The surface covered by this nanobody lay on a DUF3343 domain-containing protein from Eubacteriales. It was formed by the end of one helix, the face of another and the adjoining loops, and it offered a mixture of charged, polar and aromatic side chains.

Target sequence: MERTEFYVISFENTHSAMEAQKILRPRYSITVIPTLREVSQSCGISVMLPPMDQQEAITAANSLGMEKGMFQLYFAKGDKNHRQVEAIQI

Starting nanobody: QVQLVESGGGLVRTGGSLRLSCAASGSLLGPKRTKWYRQAPGLQREWIATIHRDGVVLYASSVEGRFTGSRENEETVYLYLNNLEPEDTAVYYCEVVFMANDRSYWGQGTQVTVSS

Backbone model:
Amino acid sequence: MERTEFYVISFENTHSAMEAQKILRPRYSITVIPTLREVSQSCGISVMLPPMDQQEAITAANSLGMEKGMFQLYFAKGDKNHRQVEAIQI
Amino acid sequence: QVQLVESGGGLVRTGGSLRLSCAASGSLLGPKRTKWYRQAPGLQREWIATIHRDGVVLYASSVEGRFTGSRENEETVYLYLNNLEPEDTAVYYCEVVFMANDRSYWGQGTQVTVSS
């Protein structure tokens, strides 16, 4: 089942993506997805967060304790044929 | 069968304090996380805190420094509401996600009313 609205965290490298999964998986029902085509981050895997509002998502992303250049939070809307992706300031 | 009981609401004056509790039972593995929300009349429901199974608590900026969350045990969390203001008046809800099924359950809410 494809979600049509979600927050997703994308990463500069694979190491950061793997570390983020270790931190988030015990706390959230995350889904690992291919990095969206609309996102230009270097790492090809991303972490989709469970449904939550924007401030909650920002707080969850910042709880990673990573340098700001290593990850970015996005909000995605639409199905894969008509998706809009917005970078969220954290 | 999952049972979710919120309590601790009431009427207090400005500057007062309350302790809300959310007790969740009916799953052998217990909660993964408990989230607190509030909803004032005419407004959208607002996320205010998440209390994770490991005891880590994340707060919305609107309540950080005034509200404190804690996990008492696997089934029960508290939310301490300090320095309450009339703008904190709302129905407070807990949402619990269980480890066993990753499903979300909601309480029916507890009213907090802060008078001047």
């Amino acid at each position: 089942m494809e979600r049509t609205e979600f927050y997703v965290i994308s990463f500069e490298n694979t190491h950061s993506a793997m570390e983020a999964q270790k931190i988030l998986r015990p706390r959230y029902s995350i889904t690992v997805i291919p990095t969206l085509r609309e996102v230009s981050q270097s790492c090809g895997i991303s972490v989709m967060l469970p449904p939550m509002d924007q401030q909650e998502a920002i707080t969850a992303a910042n709880s990673l304790g990573m340098e700001k250049g290593m990850f970015q939070l996005y909000f995605a809307k639409g199905d894969k044929n008509h998706r809009q992706v917005e970078a969220i300031q954290i | 069968q999952v049972q979710l009981v919120e309590s601790g609401g009431g009427l207090v004056r400005t500057g007062g304090s309350l302790r809300l509790s959310c007790a969740a039972s009916g799953s052998l593995l217990g909660p993964k996380r408990t989230k607190w929300y509030r909803q004032a009349p005419g407004l959208q429901r607002e996320w205010i805190a998440t209390i994770h199974r490991d005891g880590v608590v994340l707060y919305a900026s609107s309540v950080e420094g005034r509200f404190t969350g804690s996990r008492e045990n696997e089934e029960t969390v508290y939310l301490y509401l300090n320095n309450l203001e009339p703008e904190d008046t709302a129905v407070y809800y807990c949402e619990v996600v269980f480890m066993a099924n990753d499903r979300s359950y909601w309480g029916q809410g507890t009213q907090v009313t802060v008078s001047s």

Nothing here was measured: every structure and every effect on binding was a computed prediction. Residues are numbered sequentially along each chain, not by an antibody scheme.

In the starting model, the binder's CDR1 and CDR2 gathered around target Arg27 and Tyr28. Binder Lys35, Trp47, Leu58 and Ser61 met the target helix that runs from Gln55 to Ser63, and Asp102 in CDR3 hydrogen bonded to target Ser29. A script chose the changes, building each mutant on the best design so far.

The first mutant was Val97→Leu, at a CDR3 position with no steady target contact. The modelled interface deteriorated, and the starting design was kept. The mutant could not be placed on the target with confidence, so there were no contacts to explain the cost of the larger side chain.

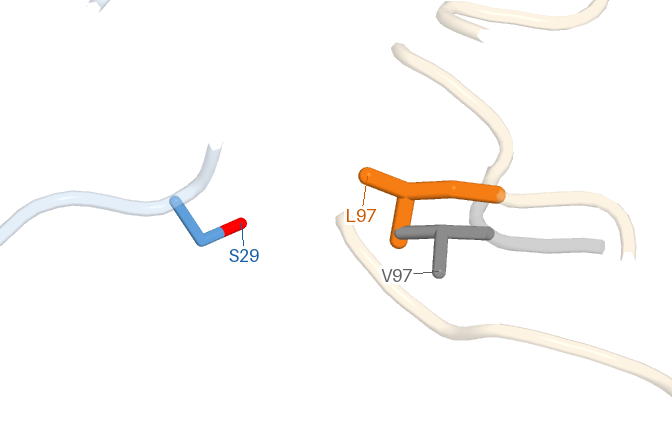
Val97→Leu is shown near target Ser29, with the old side chain in gray, the new one in orange and the target in blue. The close-ups each come from a single predicted structure, whose polar contacts are dashed; the text goes by what most predictions agree on, which may be fewer bonds.

Arg33→Tyr replaced a CDR1 arginine that hydrogen bonded to the backbone of target Arg27 and lay against target Tyr28. The modelled interface improved greatly, making this the best design so far. The tyrosine kept the Tyr28 packing without the backbone bond. Three hydrogen bonds appeared elsewhere, from binder Lys32, Thr50 and His52 to target Ser29, Glu56 and the Arg27 backbone respectively, while binder Leu58 left target Ser63. A rigid, neutral ring probably suited Tyr28 better than a flexible cation close to Arg27, and let its neighbours settle.

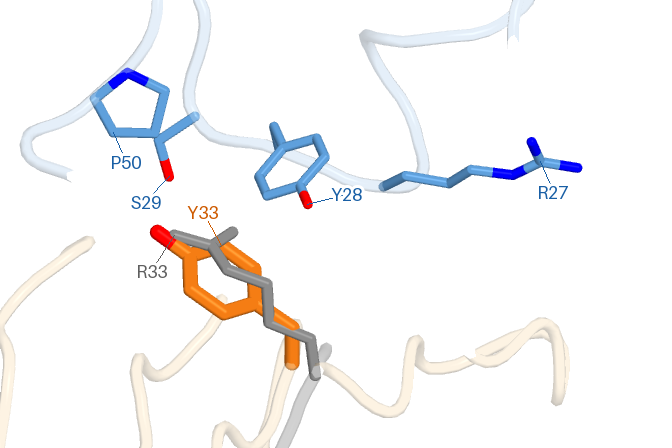
Arg33→Tyr is shown with target Arg27, Tyr28, Ser29 and Pro50.

On that background came Asp54→Glu/Tyr59→Arg/Val97→Ala. Asp54 in CDR2 formed a salt bridge with target Arg27, while Tyr59 in CDR2 and Val97 only grazed target Thr59 and Ser29 respectively. The modelled interface deteriorated sharply, and the set was dropped. No reliable binding arrangement emerged, and the damage could not be assigned to any one of the three changes.

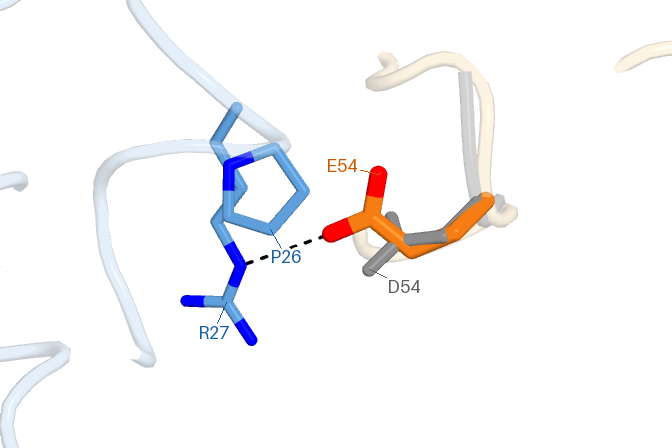
Asp54→Glu is shown with target Pro26 and Arg27.

Asn101→Asp put a negative charge on a CDR3 residue that had no lasting contact with the target. The result was a poorer modelled interface, so the asparagine stayed. The aspartate found no partner either, although binder Leu58 moved off target Tyr28 and touched target Ser63. These contacts gave no clear cause for the loss.

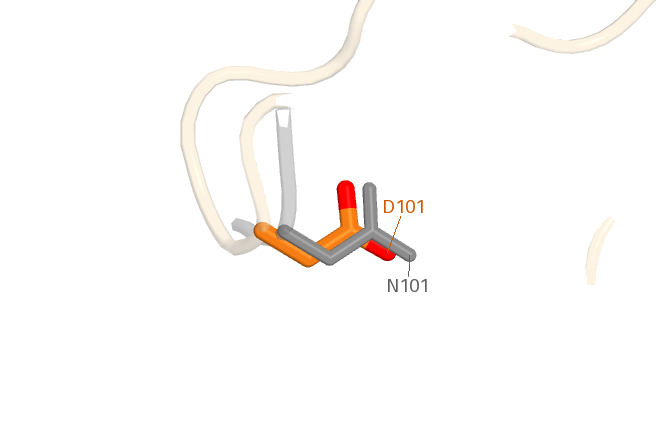
Asn101→Asp is shown with no target residue close enough to draw.

In CDR1, Leu29→Ser exchanged a hydrophobic residue, also without steady target contact, for a small polar one. The modelled interface deteriorated, and the change was discarded. The serine did not engage the target, and binder Leu58 lost target Tyr28 and Ala60 while gaining Ser63. Leu29 may have supported the shape of its loop, but the contacts did not establish that.

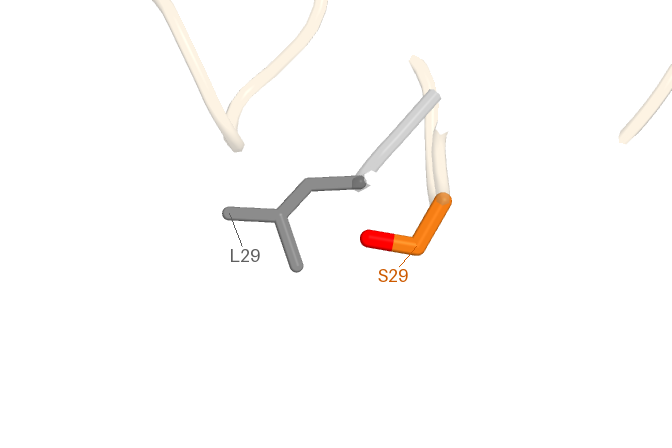
Leu29→Ser is shown with no target residue within drawing range.

Tyr33→Glu/Thr50→Asp/Val56→Ile altered three contacting residues. Binder Tyr33 rested on target Tyr28; in CDR2, Thr50 touched the same ring and hydrogen bonded to target Glu56, and Val56 lay against target Arg27. A large deterioration of the modelled interface followed, and none of the changes was kept. The binder no longer had a convincing position. Two new carboxylates beside an aromatic ring and an acidic target residue could plausibly have brought desolvation costs and repulsion, though no change was isolated.

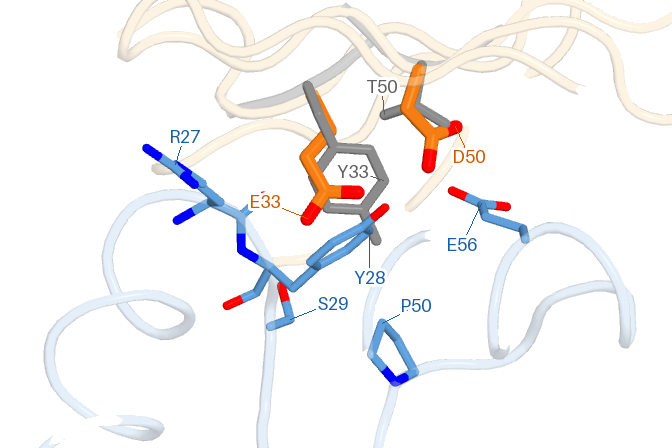
Tyr33→Glu/Thr50→Asp is laid onto the earlier design's pose, with target Arg27, Tyr28, Ser29, Pro50 and Glu56.

The next mutant, Tyr33→Ser/Asp54→Glu/Tyr59→Lys, changed the binder's ring on target Tyr28, its salt bridge to target Arg27 and its glancing contact with target Thr59. The modelled interface deteriorated severely, leaving the Arg33→Tyr mutant as the best design so far. The docking was too uncertain to read. Loss of the ring at binder position 33 was a reasonable suspect, but the other two changes could have contributed.

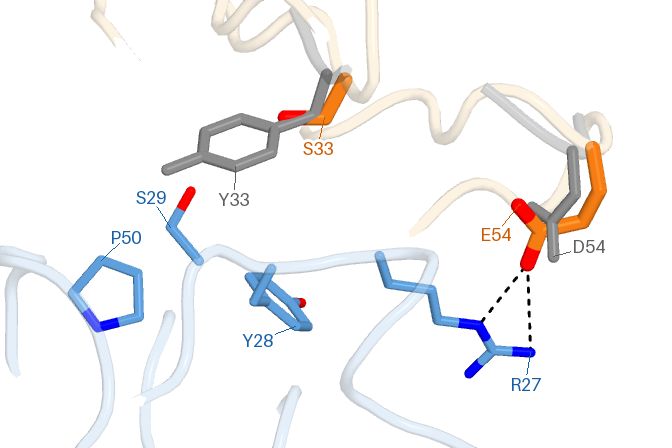
Tyr33→Ser/Asp54→Glu is shown with target Arg27, Tyr28, Ser29 and Pro50.

Lys35→Arg/His52→Gln/Tyr59→Thr followed. Lys35 in CDR1 lay against target Glu56 and formed a salt bridge with it. His52 in CDR2 packed against target Arg27 and Tyr28 and hydrogen bonded to the Arg27 backbone, and binder Tyr59 just brushed target Thr59. Together the changes made the modelled interface much worse, and the mutant was set aside. It gave no dependable complex, and this result alone could not say which change was responsible.

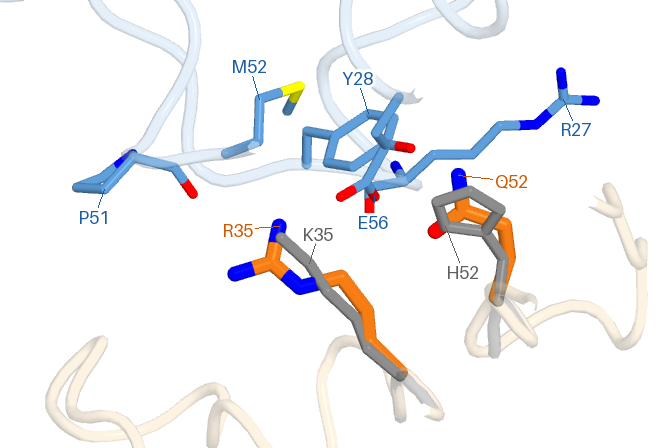
Lys35→Arg/His52→Gln is laid onto the earlier design's pose, with target Arg27, Tyr28, Pro51, Met52 and Glu56.

His52→Phe changed only that histidine, with its backbone hydrogen bond and its packing against target Arg27 and Tyr28. The modelled interface was about the same, so the histidine remained. Phenylalanine covered both target residues but could not make the hydrogen bond, and binder Leu58 lost touch with target Tyr28 and Ala60. The bond seemed dispensable when a flat ring filled the site.

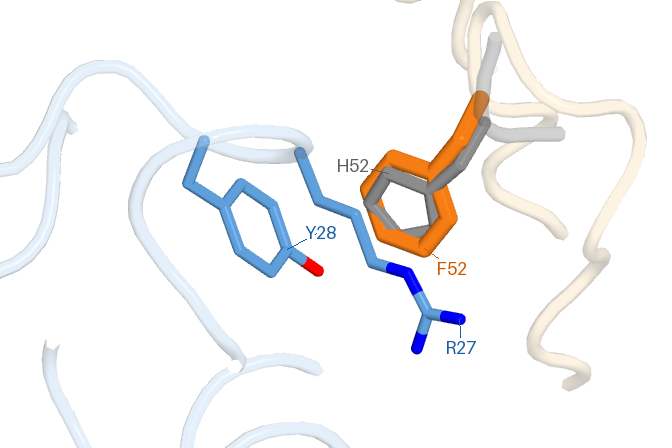
His52→Phe is shown with target Arg27 and Tyr28.

His52→Gln replaced the same ring on target Arg27 and Tyr28 with a flexible amide. Here the modelled interface deteriorated steeply, and the change was rejected. No trustworthy placement was found. Glutamine can hydrogen bond and phenylalanine cannot, so the comparison suggested that the ring mattered more than polarity. This change could also have been enough to account for the failure of the triple mutant that contained it.

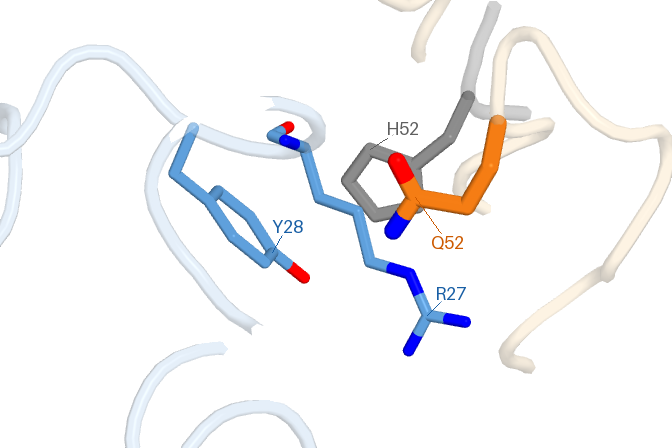
His52→Gln is shown with target Arg27 and Tyr28.

Lys35→Arg was then made alone, at the binder lysine paired with target Glu56. The modelled interface improved, and Arg35 joined Tyr33 in the best design so far. Arginine preserved the packing and the salt bridge, and added a hydrogen bond to the backbone of target Pro51. Its longer reach and broad guanidinium group probably let it serve both partners. A useful change had thus been hidden in the earlier triple mutant.

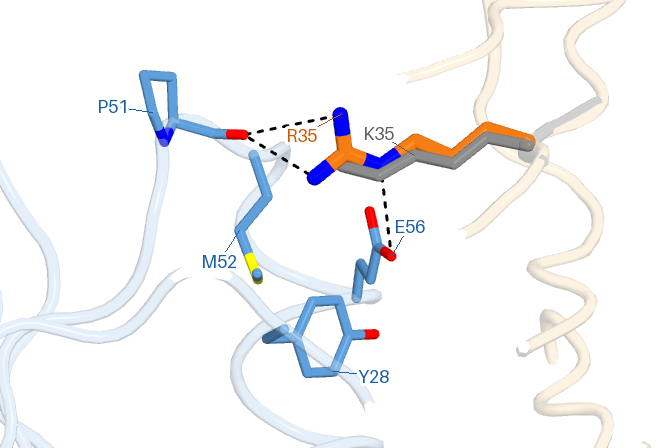
Lys35→Arg is shown with target Tyr28, Pro51, Met52 and Glu56.

Next came His52→Phe/Val56→Gly/Arg103→Lys. Binder His52 now lay against target Arg27 and Tyr28 and hydrogen bonded to both, Val56 leaned on target Arg27, and Arg103 in CDR3 had no steady partner. With these changes the modelled interface improved, and all three were carried forward. Phe52 retained the packing without the hydrogen bonds, Gly56 scarcely reached Arg27, and Lys103 made no regular contact. The contacts did not explain the gain. His52→Phe had been neutral alone on an earlier background, so the benefit may have come from the other changes or from the combination.

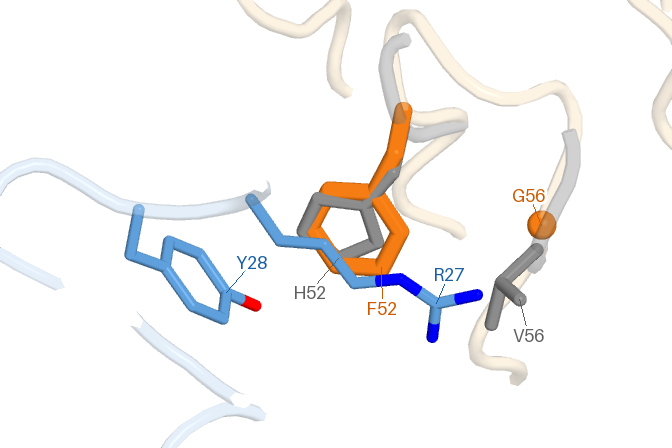
His52→Phe/Val56→Gly is shown with target Arg27 and Tyr28.

Gly56→Tyr put a large ring where the binder's glycine had only skimmed target Arg27. The modelled interface held roughly level, and glycine was retained. The tyrosine did pack against Arg27, which suggested that extra contact at this position brought little net benefit.

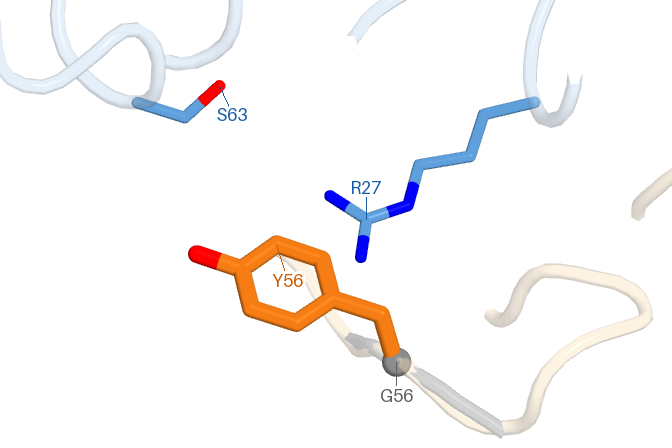
Gly56→Tyr is shown with target Arg27 and Ser63.

Asp54→Glu lengthened the binder's salt-bridge partner for target Arg27 by one methylene. This left the modelled interface essentially unchanged, and the aspartate stayed. Glutamate made the same bridge, probably because the flexible arginine could accommodate either length. In hindsight, that pointed toward the accompanying changes in the two triple mutants containing Asp54→Glu, although their background was different.

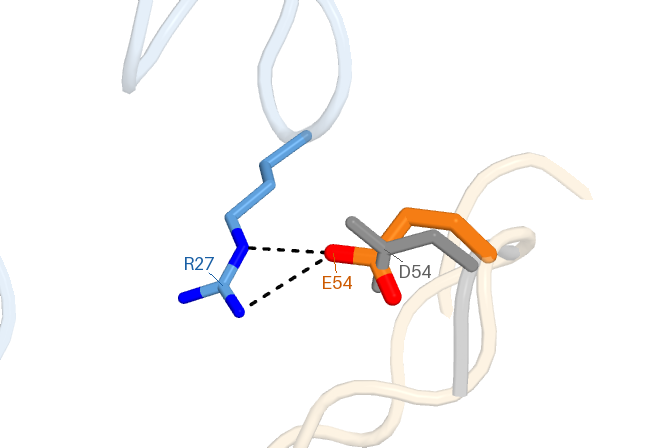
Asp54→Glu is shown with target Arg27.

Phe52→Ile swapped the binder's ring on target Arg27 and Tyr28 for a branched aliphatic side chain. The modelled interface deteriorated drastically, so phenylalanine was kept. The mutant had no well-defined position on the target. With histidine and phenylalanine accepted but glutamine and isoleucine not, the site appeared to need a flat aromatic face, which hydrophobicity alone could not replace.

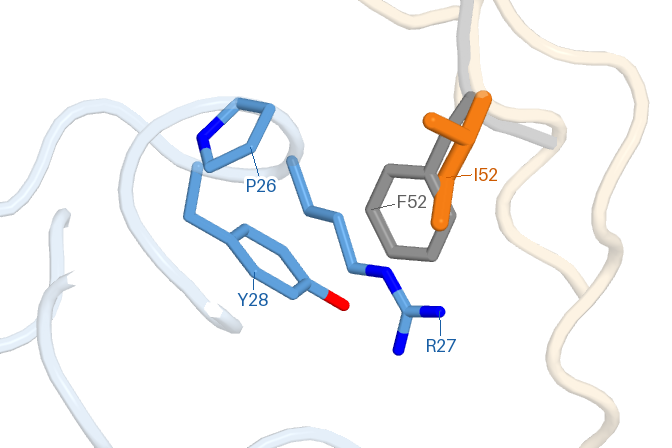
Phe52→Ile is shown with target Pro26, Arg27 and Tyr28.

Arg35→His replaced the binder arginine that spanned target Glu56 and the Pro51 backbone. There was a large deterioration in the modelled interface, and arginine stayed. The complex could not be modelled with confidence. Histidine is shorter than lysine or arginine and mostly uncharged at neutral pH, so it probably could not sustain the salt bridge that both had made.

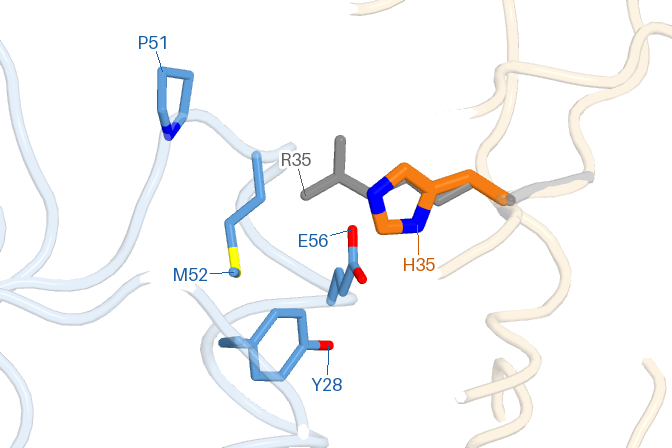
Arg35→His is laid onto the earlier design's pose, with target Tyr28, Pro51, Met52 and Glu56.

The best design overall carried Arg33→Tyr/Lys35→Arg/His52→Phe/Val56→Gly/Arg103→Lys. Its modelled interface was greatly improved over the start and was predicted with confidence.

Final nanobody: QVQLVESGGGLVRTGGSLRLSCAASGSLLGPKYTRWYRQAPGLQREWIATIFRDGGVLYASSVEGRFTGSRENEETVYLYLNNLEPEDTAVYYCEVVFMANDKSYWGQGTQVTVSS

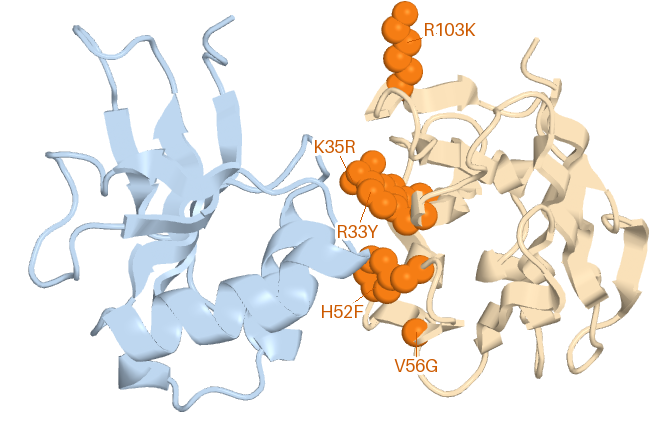
The whole final complex is shown with the target in pale blue, the binder in pale orange and the side chains that differ from the start as orange spheres.

The predictions favored a binder that met target Arg27 and Tyr28 with aromatic rings and flanked them with complementary charges. That meant tyrosine at binder position 33 and phenylalanine or histidine at 52. Position 35 called for a long cation facing target Glu56, preferably arginine, which also reached the target's Pro51 backbone. At position 54, either aspartate or glutamate paired with target Arg27, while position 56 accepted glycine or tyrosine about equally.

Around this core, binder Trp47 covered target Asp53, Gln55, Glu56 and Thr59, and binder Leu58 covered target Tyr28, Thr59 and Ala60. Hydrogen bonds ran from binder Thr50 to target Glu56 and from binder Lys32 and Asp102 to target Ser29, although none of these supporting positions was varied alone.

The predictions disfavored glutamine or isoleucine at binder position 52 and histidine at 35. Mutants with glutamate or serine at 33 also fared badly, though each carried other changes. Lack of contact did not make a binder position free to vary, since Leu29→Ser, Val97→Leu and Asn101→Asp each worsened the modelled interface.